Scientist: The target is a VCBS repeat-containing protein from Rotaria magnacalcarata: MDLVVANRGDNNVGVFLGYGNGFFVSQKTFTAGSASQPNAVAVGDFNNDMLLDIIIANYGINKVGLLLGHGNGLFVDIKMFSIGYGALPFSVSVGDFNNDRKLDFAVSNEGTNNLKIFLQTC

The starting design is a 63-residue minibinder: QWRGPTFWVEEDEDENGPYYIFRSDDGETKRAPASKRPVILVFENVRFLPRRIDGRLFVFPAQ

The two are predicted to dock like this:
Amino acid sequence: MDLVVANRGDNNVGVFLGYGNGFFVSQKTFTAGSASQPNAVAVGDFNNDMLLDIIIANYGINKVGLLLGHGNGLFVDIKMFSIGYGALPFSVSVGDFNNDRKLDFAVSNEGTNNLKIFLQTC
Amino acid sequence: QWRGPTFWVEEDEDENGPYYIFRSDDGETKRAPASKRPVILVFENVRFLPRRIDGRLFVFPAQ
Repeated sequence: MDLVVANRGDNNVGVFLGYGNGFFVSQKTFTAGSASQPNAVAVGDFNNDMLLDIIIANYGINKVGLLLGHGNGLFVDIKMFSIGYGALPFSVSVGDFNNDRKLDFAVSNEGTNNLKIFLQTC
Repeated sequence: QWRGPTFWVEEDEDENGPYYIFRSDDGETKRAPASKRPVILVFENVRFLPRRIDGRLFVFPAQ
């Protein structure tokens, strides 16, 4: 069992790999972007390579980050999605929202008081 | 590639009682009576429902 957390003050996400006996290795951290202040994270396979990726609500920079997994708790290659001036994203939801068997995500924005949907098209 | 709408939800009231207004950035607007539960908006088979957080009204996807 693994754990992913948003480290708001350190502008990174932490990944804790579980041994399956209640012990974790030390936290590995991966940047969420300079000044990002990530508030929420969610996990899923968003590029269909069967490796888990991380979606990051980057509250401080009004962006969503997609941190791609390369296996064994290693994450590289962050992609950024602008979500609007003043958005202040605070929550991420994951699912197959339109039943096309592709994983989607939705971001709730505190500053603009709205929900932005990201449907996977390919 | 990623696409999709942005949604807002507001509350209001008329002579028939309270209602929700769901808006999208594509210009679509839908109303639903707030007196009936659950209140759900459907767009491209995605279901949405309102939630109140810290006194503010937000819309979330429903599973």

How does it sit?

Colleague: Every structure and binding effect here is computed, not measured. The binder's first strand pairs, backbone to backbone, with target Leu115, Ile117 and Leu119, and its Trp2 nestles among target Phe46, Phe81, Phe105 and Phe118. Binder strands five and six lie against target Phe90, Phe97, Glu110 and Leu115.

Scientist: With that as the parent sequence, what does glutamate in place of binder Leu57 do?

Colleague: Predicted binding is weaker. This sixth-strand leucine only grazes target Asn113, and the variant has no reliable modelled placement, so contacts don't explain the loss.

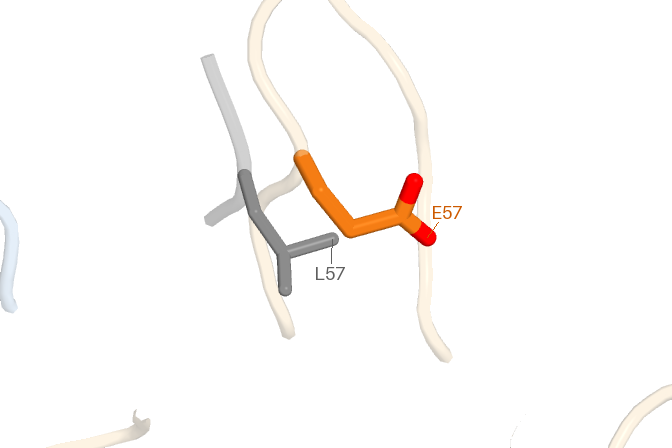
Glutamate in place of Leu57, overlaid on the parent pose, with the old side chain gray and the new orange; target residues, blue in close-ups, are too distant to appear. In every panel, a dashed line is a polar contact in that particular model; the text goes by what most predictions agree on, which may be fewer bonds.

Scientist: What about histidine in place of Trp2, isoleucine in place of Arg3, phenylalanine in place of Thr6 and valine in place of Gln63?

Colleague: Together they reduce predicted binding, leaving the docking uncertain. Removing tryptophan from the target's phenylalanine cluster is a plausible cause, but this step cannot separate the mutations.

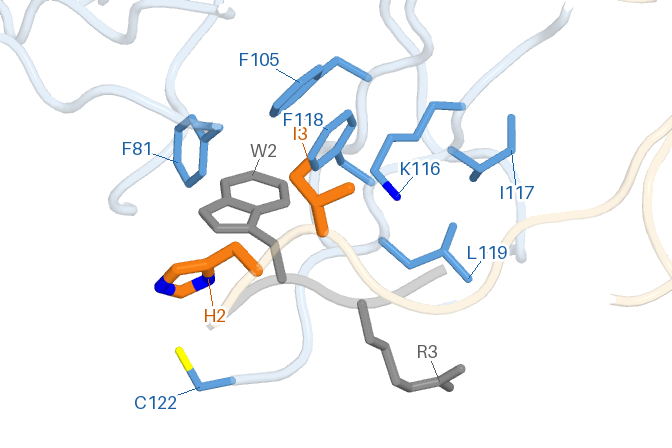
Histidine in place of Trp2 and isoleucine in place of Arg3, overlaid on the parent pose near target Phe81, Phe105, Phe118 and Leu119.

Scientist: And lysine in place of Trp2, alone?

Colleague: That design is less likely to bind, by the model, and finds no convincing position. A flexible, charged chain probably cannot replace a broad ring among the target's aromatic residues.

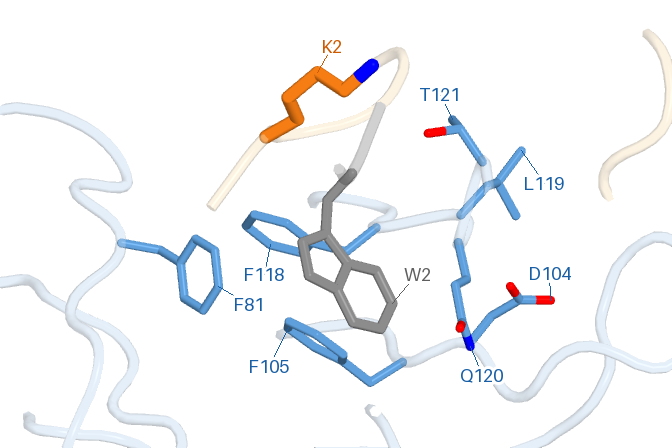
Lysine in place of Trp2, overlaid on the parent pose near target Phe81, Phe105 and Phe118.

Scientist: Lysine in place of Arg3?

Colleague: Predicted binding is essentially unchanged. Both residues rest against target Thr121 and hydrogen-bond to target Leu119 through the backbone, which requires no particular side chain. The parent sequence keeps arginine.

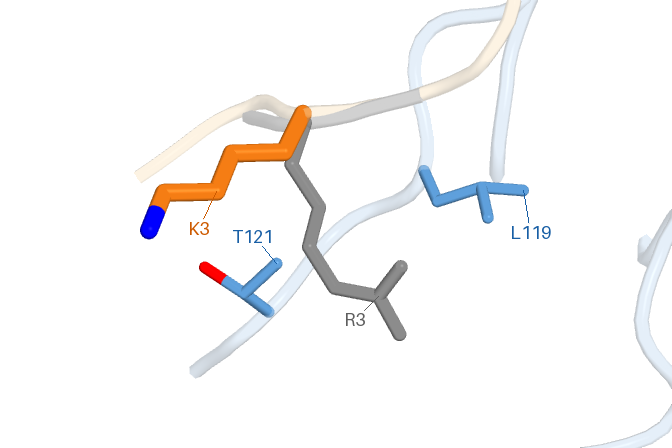
Lysine in place of Arg3, beside target Leu119 and Thr121.

Scientist: How does isoleucine in place of Gln63 fare?

Colleague: Predicted binding stays about level, so glutamine remains. At the binder's tail it brushes target Val94, Gly95 and Phe97, while isoleucine makes no lasting contact. Little seems to be at stake.

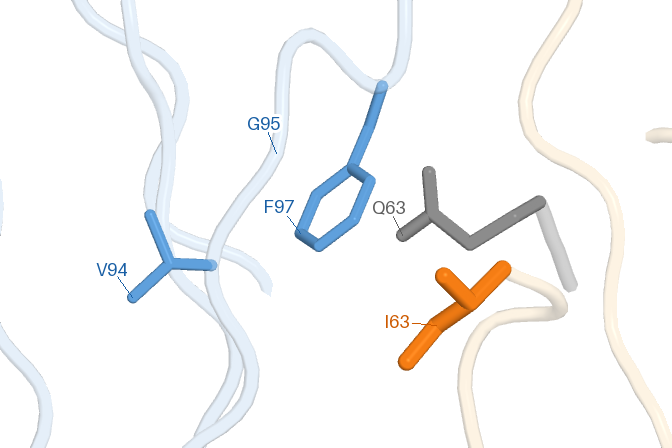
Isoleucine in place of Gln63, near target Val94, Gly95 and Phe97.

Scientist: Tryptophan in place of Phe7?

Colleague: The model finds little difference in binding. The backbone bond to target Leu115 survives, but packing against target Ile117 goes. Perhaps in compensation, binder Phe43 reaches target Ile117 and Leu119, and binder Asn45 hydrogen-bonds to target Asn99. The mutation isn't kept.

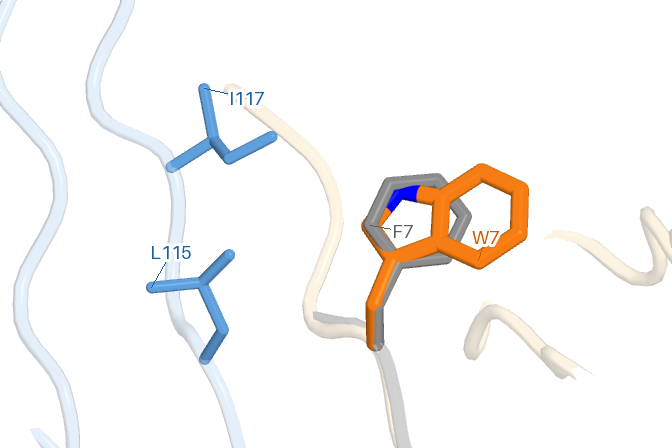
Tryptophan in place of Phe7, beside target Leu115 and Ile117.

Scientist: What about isoleucine in place of Arg3, by itself?

Colleague: Predicted binding is about the same, and arginine stays. Contacts with target Leu119 and Thr121 persist, though binder Ile53 leaves target Phe90. Position 3 apparently needs no positive charge.

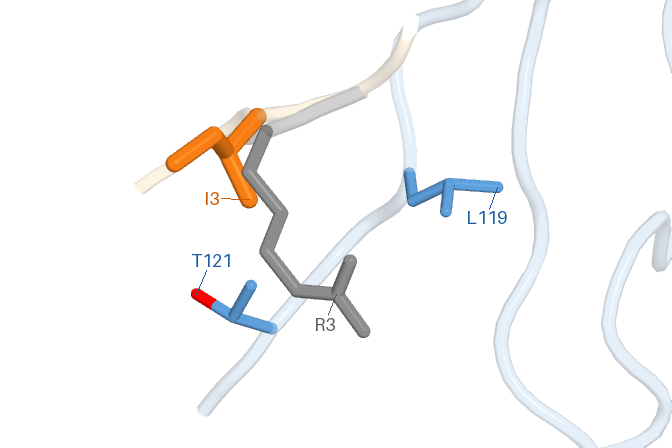
Isoleucine in place of Arg3, beside target Leu119 and Thr121.

Scientist: Arginine in place of Val59?

Colleague: It is predicted to destabilize the complex. The sixth-strand valine sits against target Leu115, whereas arginine yields no dependable arrangement. A long, charged side chain probably suits that greasy spot poorly.

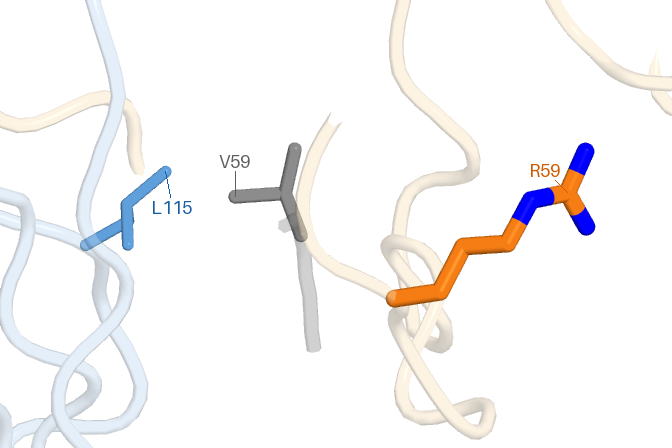
Arginine in place of Val59, overlaid on the parent pose beside target Leu115.

Scientist: Suppose a step combines methionine in place of Arg3, alanine in place of Glu44, tyrosine in place of Phe58 and methionine in place of Phe60.

Colleague: Predicted binding is reduced, with no trustworthy placement. In the parent, both phenylalanines lean on target Phe90, while binder Glu44 only skims the target. Disturbed aromatic packing could matter, but no single mutation can be blamed.

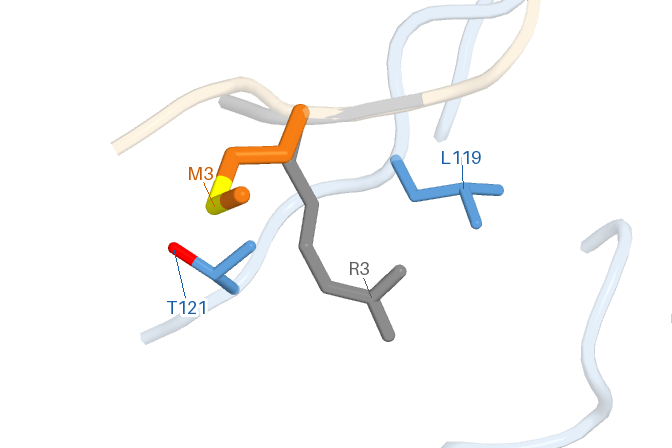
Methionine in place of Arg3, near target Leu119 and Thr121.

Scientist: Valine in place of Phe48?

Colleague: Predicted binding is much stronger, and this becomes the parent sequence. The fifth-strand phenylalanine touches target Leu115 and Ile117. Valine has no persistent contact, but binder Phe7 now settles against target Leu115. Possibly the bulky ring crowds that patch, and trimming it lets the first strand seat better.

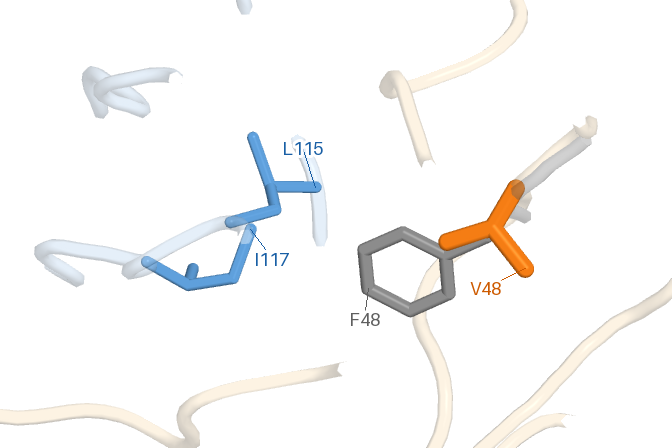
Valine in place of Phe48, near target Leu115 and Ile117.

Scientist: Leucine in place of Arg37?

Colleague: Compared with the new parent, predicted binding is weaker. Neither residue at this loop position holds on to the target, so the interface offers no explanation.

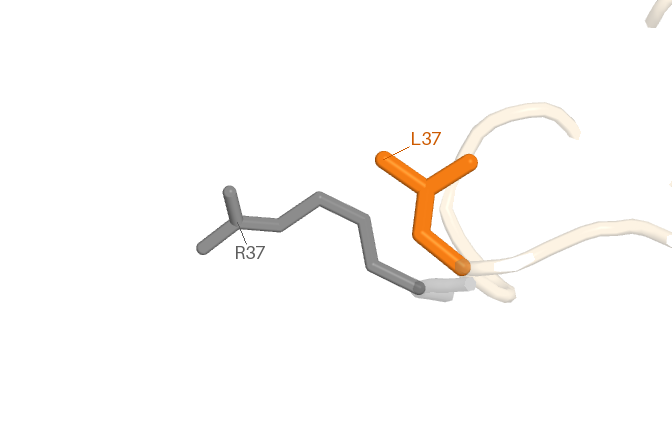
Leucine in place of Arg37, with no target residue near enough to draw.

Scientist: Arginine in place of Pro5?

Colleague: This mutation improves predicted binding and joins the parent sequence. Arginine gives up proline's packing against target Ile117 but keeps the backbone bond. Binder Gln1 gains contact with target Cys122, binder Thr6 with target Lys116, and binder Arg47 hydrogen-bonds to target Asn99. Proline restricts the backbone and lacks an amide hydrogen, so its removal may allow more regular strand pairing.

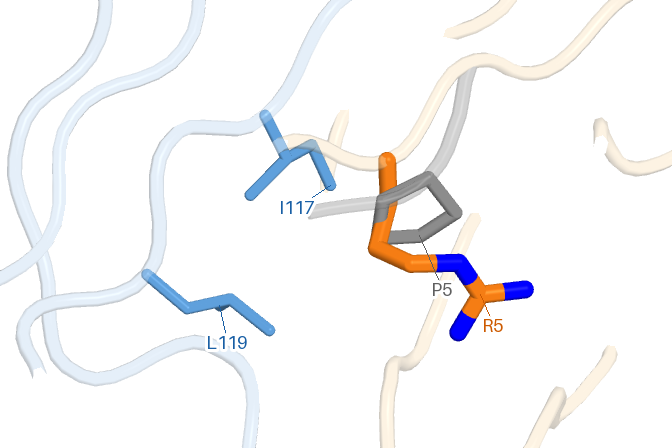
Arginine in place of Pro5, beside target Ile117 and Leu119.

Scientist: Phenylalanine in place of Leu57?

Colleague: By the model, this variant is less likely to bind. Where leucine grazes target Asn113, phenylalanine's backbone bonds to target Ser108, and binder Val9 pairs with target Asn113. However, hydrogen bonds from binder Arg47 to target Asn99 and binder Arg56 to target Glu110 disappear, as does binder Ile53's contact with target Phe90. The rearrangement may cost more than it gains.

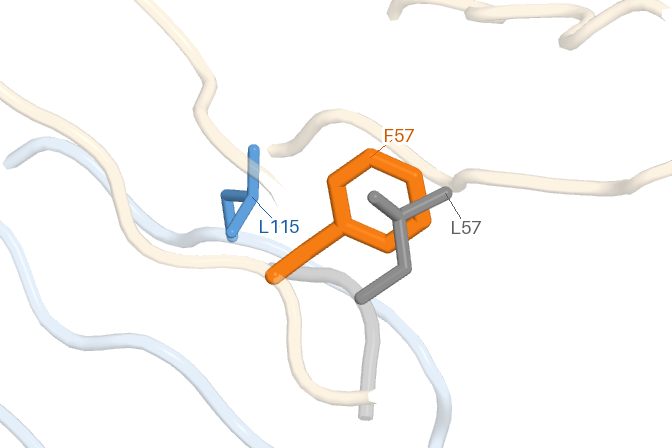
Phenylalanine in place of Leu57 near target Leu115, with the parent overlaid on the new pose.

Scientist: What of methionine in place of Ala34, valine in place of Ile40, lysine in place of Arg56 and arginine in place of Phe58?

Colleague: The set is predicted to stabilize the complex, and all four enter the parent sequence. Binder Arg56 bonds to the backbone of target Glu110, whereas lysine forms a salt bridge with that glutamate and lies against target Phe90. Binder Arg58 loses phenylalanine's packing with both, merely brushing target Ser91 and Ser108. Binder loop positions 34 and 40 stay uninvolved.

Elsewhere, the backbones of binder Val9 and Val59 bond to target Asn113 and Ser93 respectively, and binder Phe22 meets target Leu115, while binder Ile53 and Phe60 leave target Phe90. The charge pairing may help, but its contribution isn't isolated.

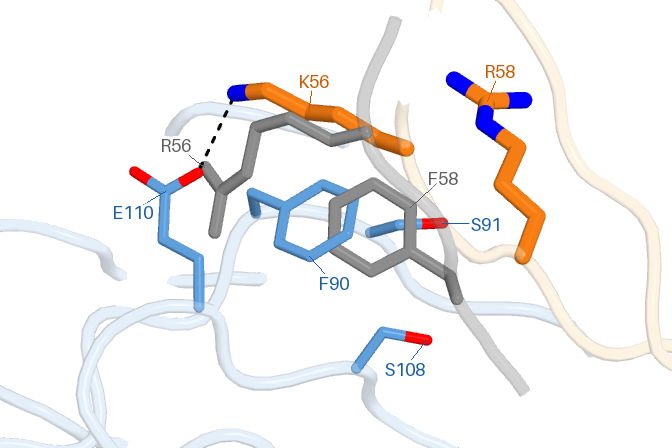
Arginine in place of Phe58 and lysine in place of Arg56 near target Phe90, Ser91, Ser108 and Glu110, with the parent overlaid on the new pose.

Scientist: Isoleucine in place of Phe22?

Colleague: Predicted binding is reduced. The ring reaches from the second strand to target Leu115, and isoleucine seems too short to do so. Binder Val9 picks up contact with that leucine, but binder Gln1 loses target Cys122.

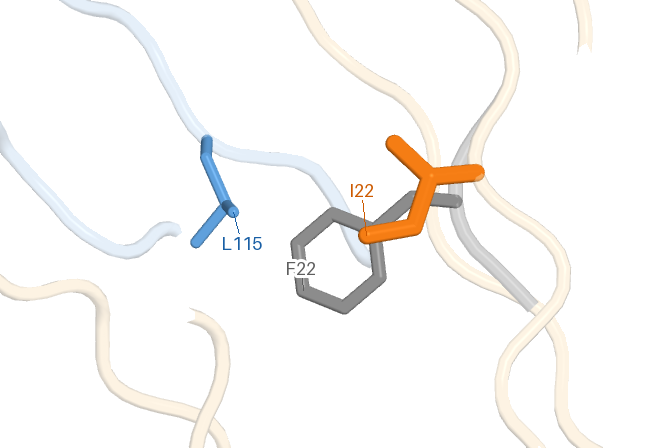
Isoleucine in place of Phe22, near target Leu115.

Scientist: Aspartate in place of Glu15?

Colleague: That leaves predicted binding effectively unchanged, and it isn't adopted. The charge is preserved, and neither loop residue engages the target consistently.

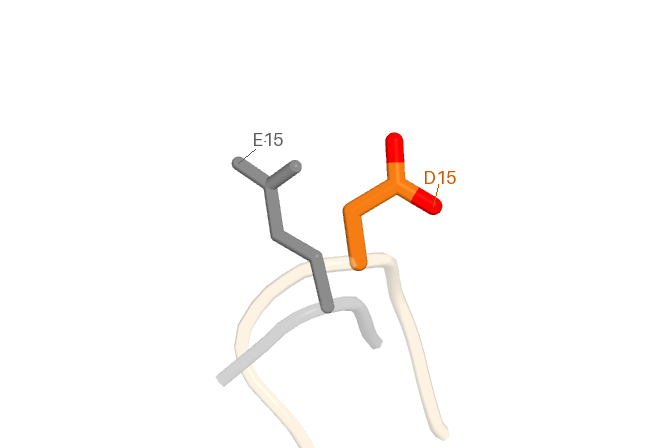
Aspartate in place of Glu15, with no target residue near enough to draw.

Scientist: And glutamate in place of both Gln1 and Trp2, threonine in place of Val48 and serine in place of Pro61?

Colleague: Predicted binding is far weaker, and no credible complex emerges. In the parent, Gln1 bonds to target Thr121, Trp2 occupies the aromatic cluster, Val48 skims target Ile117, and Pro61 rests on target Gly95 and Phe97. Charge in that cluster is a likely liability, as Lys2 suggests, though the other mutations may contribute.

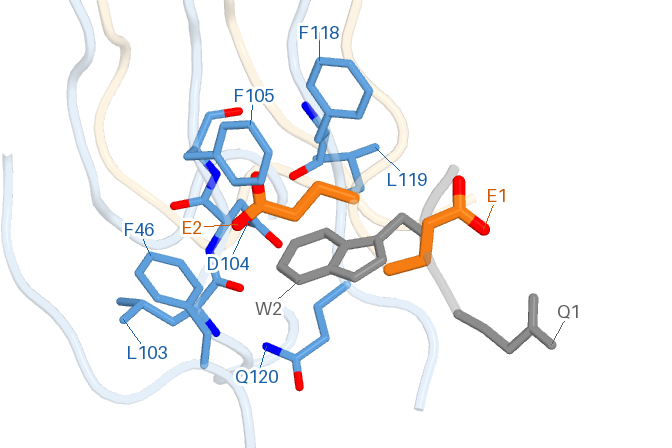
Glutamate in place of Trp2 and Gln1, overlaid on the parent pose near target Phe46, Phe105 and Phe118.

Scientist: Which design comes out best overall?

Colleague: The one carrying Arg5, Met34, Val40, Val48, Lys56 and Arg58. Its predicted binding is far stronger than the starting design's, with a confidently modelled interface: QWRGRTFWVEEDEDENGPYYIFRSDDGETKRAPMSKRPVVLVFENVRVLPRRIDGKLRVFPAQ

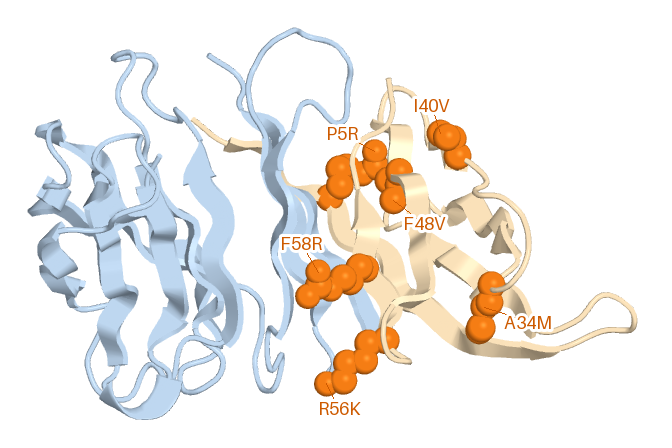
The whole final complex, with the target pale blue, the binder pale orange and side chains that differ from the start as orange spheres.

Scientist: So what does this target want from a binder?

Colleague: The predictions favor a first strand whose backbone pairs along target Asn113 to Thr121, with a large aromatic, Trp2, in the phenylalanine cluster. They favor hydrophobic cover for target Leu115 from binder Phe7, Phe22 and Val59, small valine over phenylalanine at binder position 48, and arginine over proline at 5. Binder Lys56 complements target Glu110, although its support comes only from a combined step. Binder positions 3, 7, 15 and 63 tolerate the single mutations tried.

They argue against charge at binder positions 2 and 59, and against trading Phe22's ring for isoleucine. They also favor keeping binder Leu57 and Arg37, since having little contact with the target does not make a residue safe to change.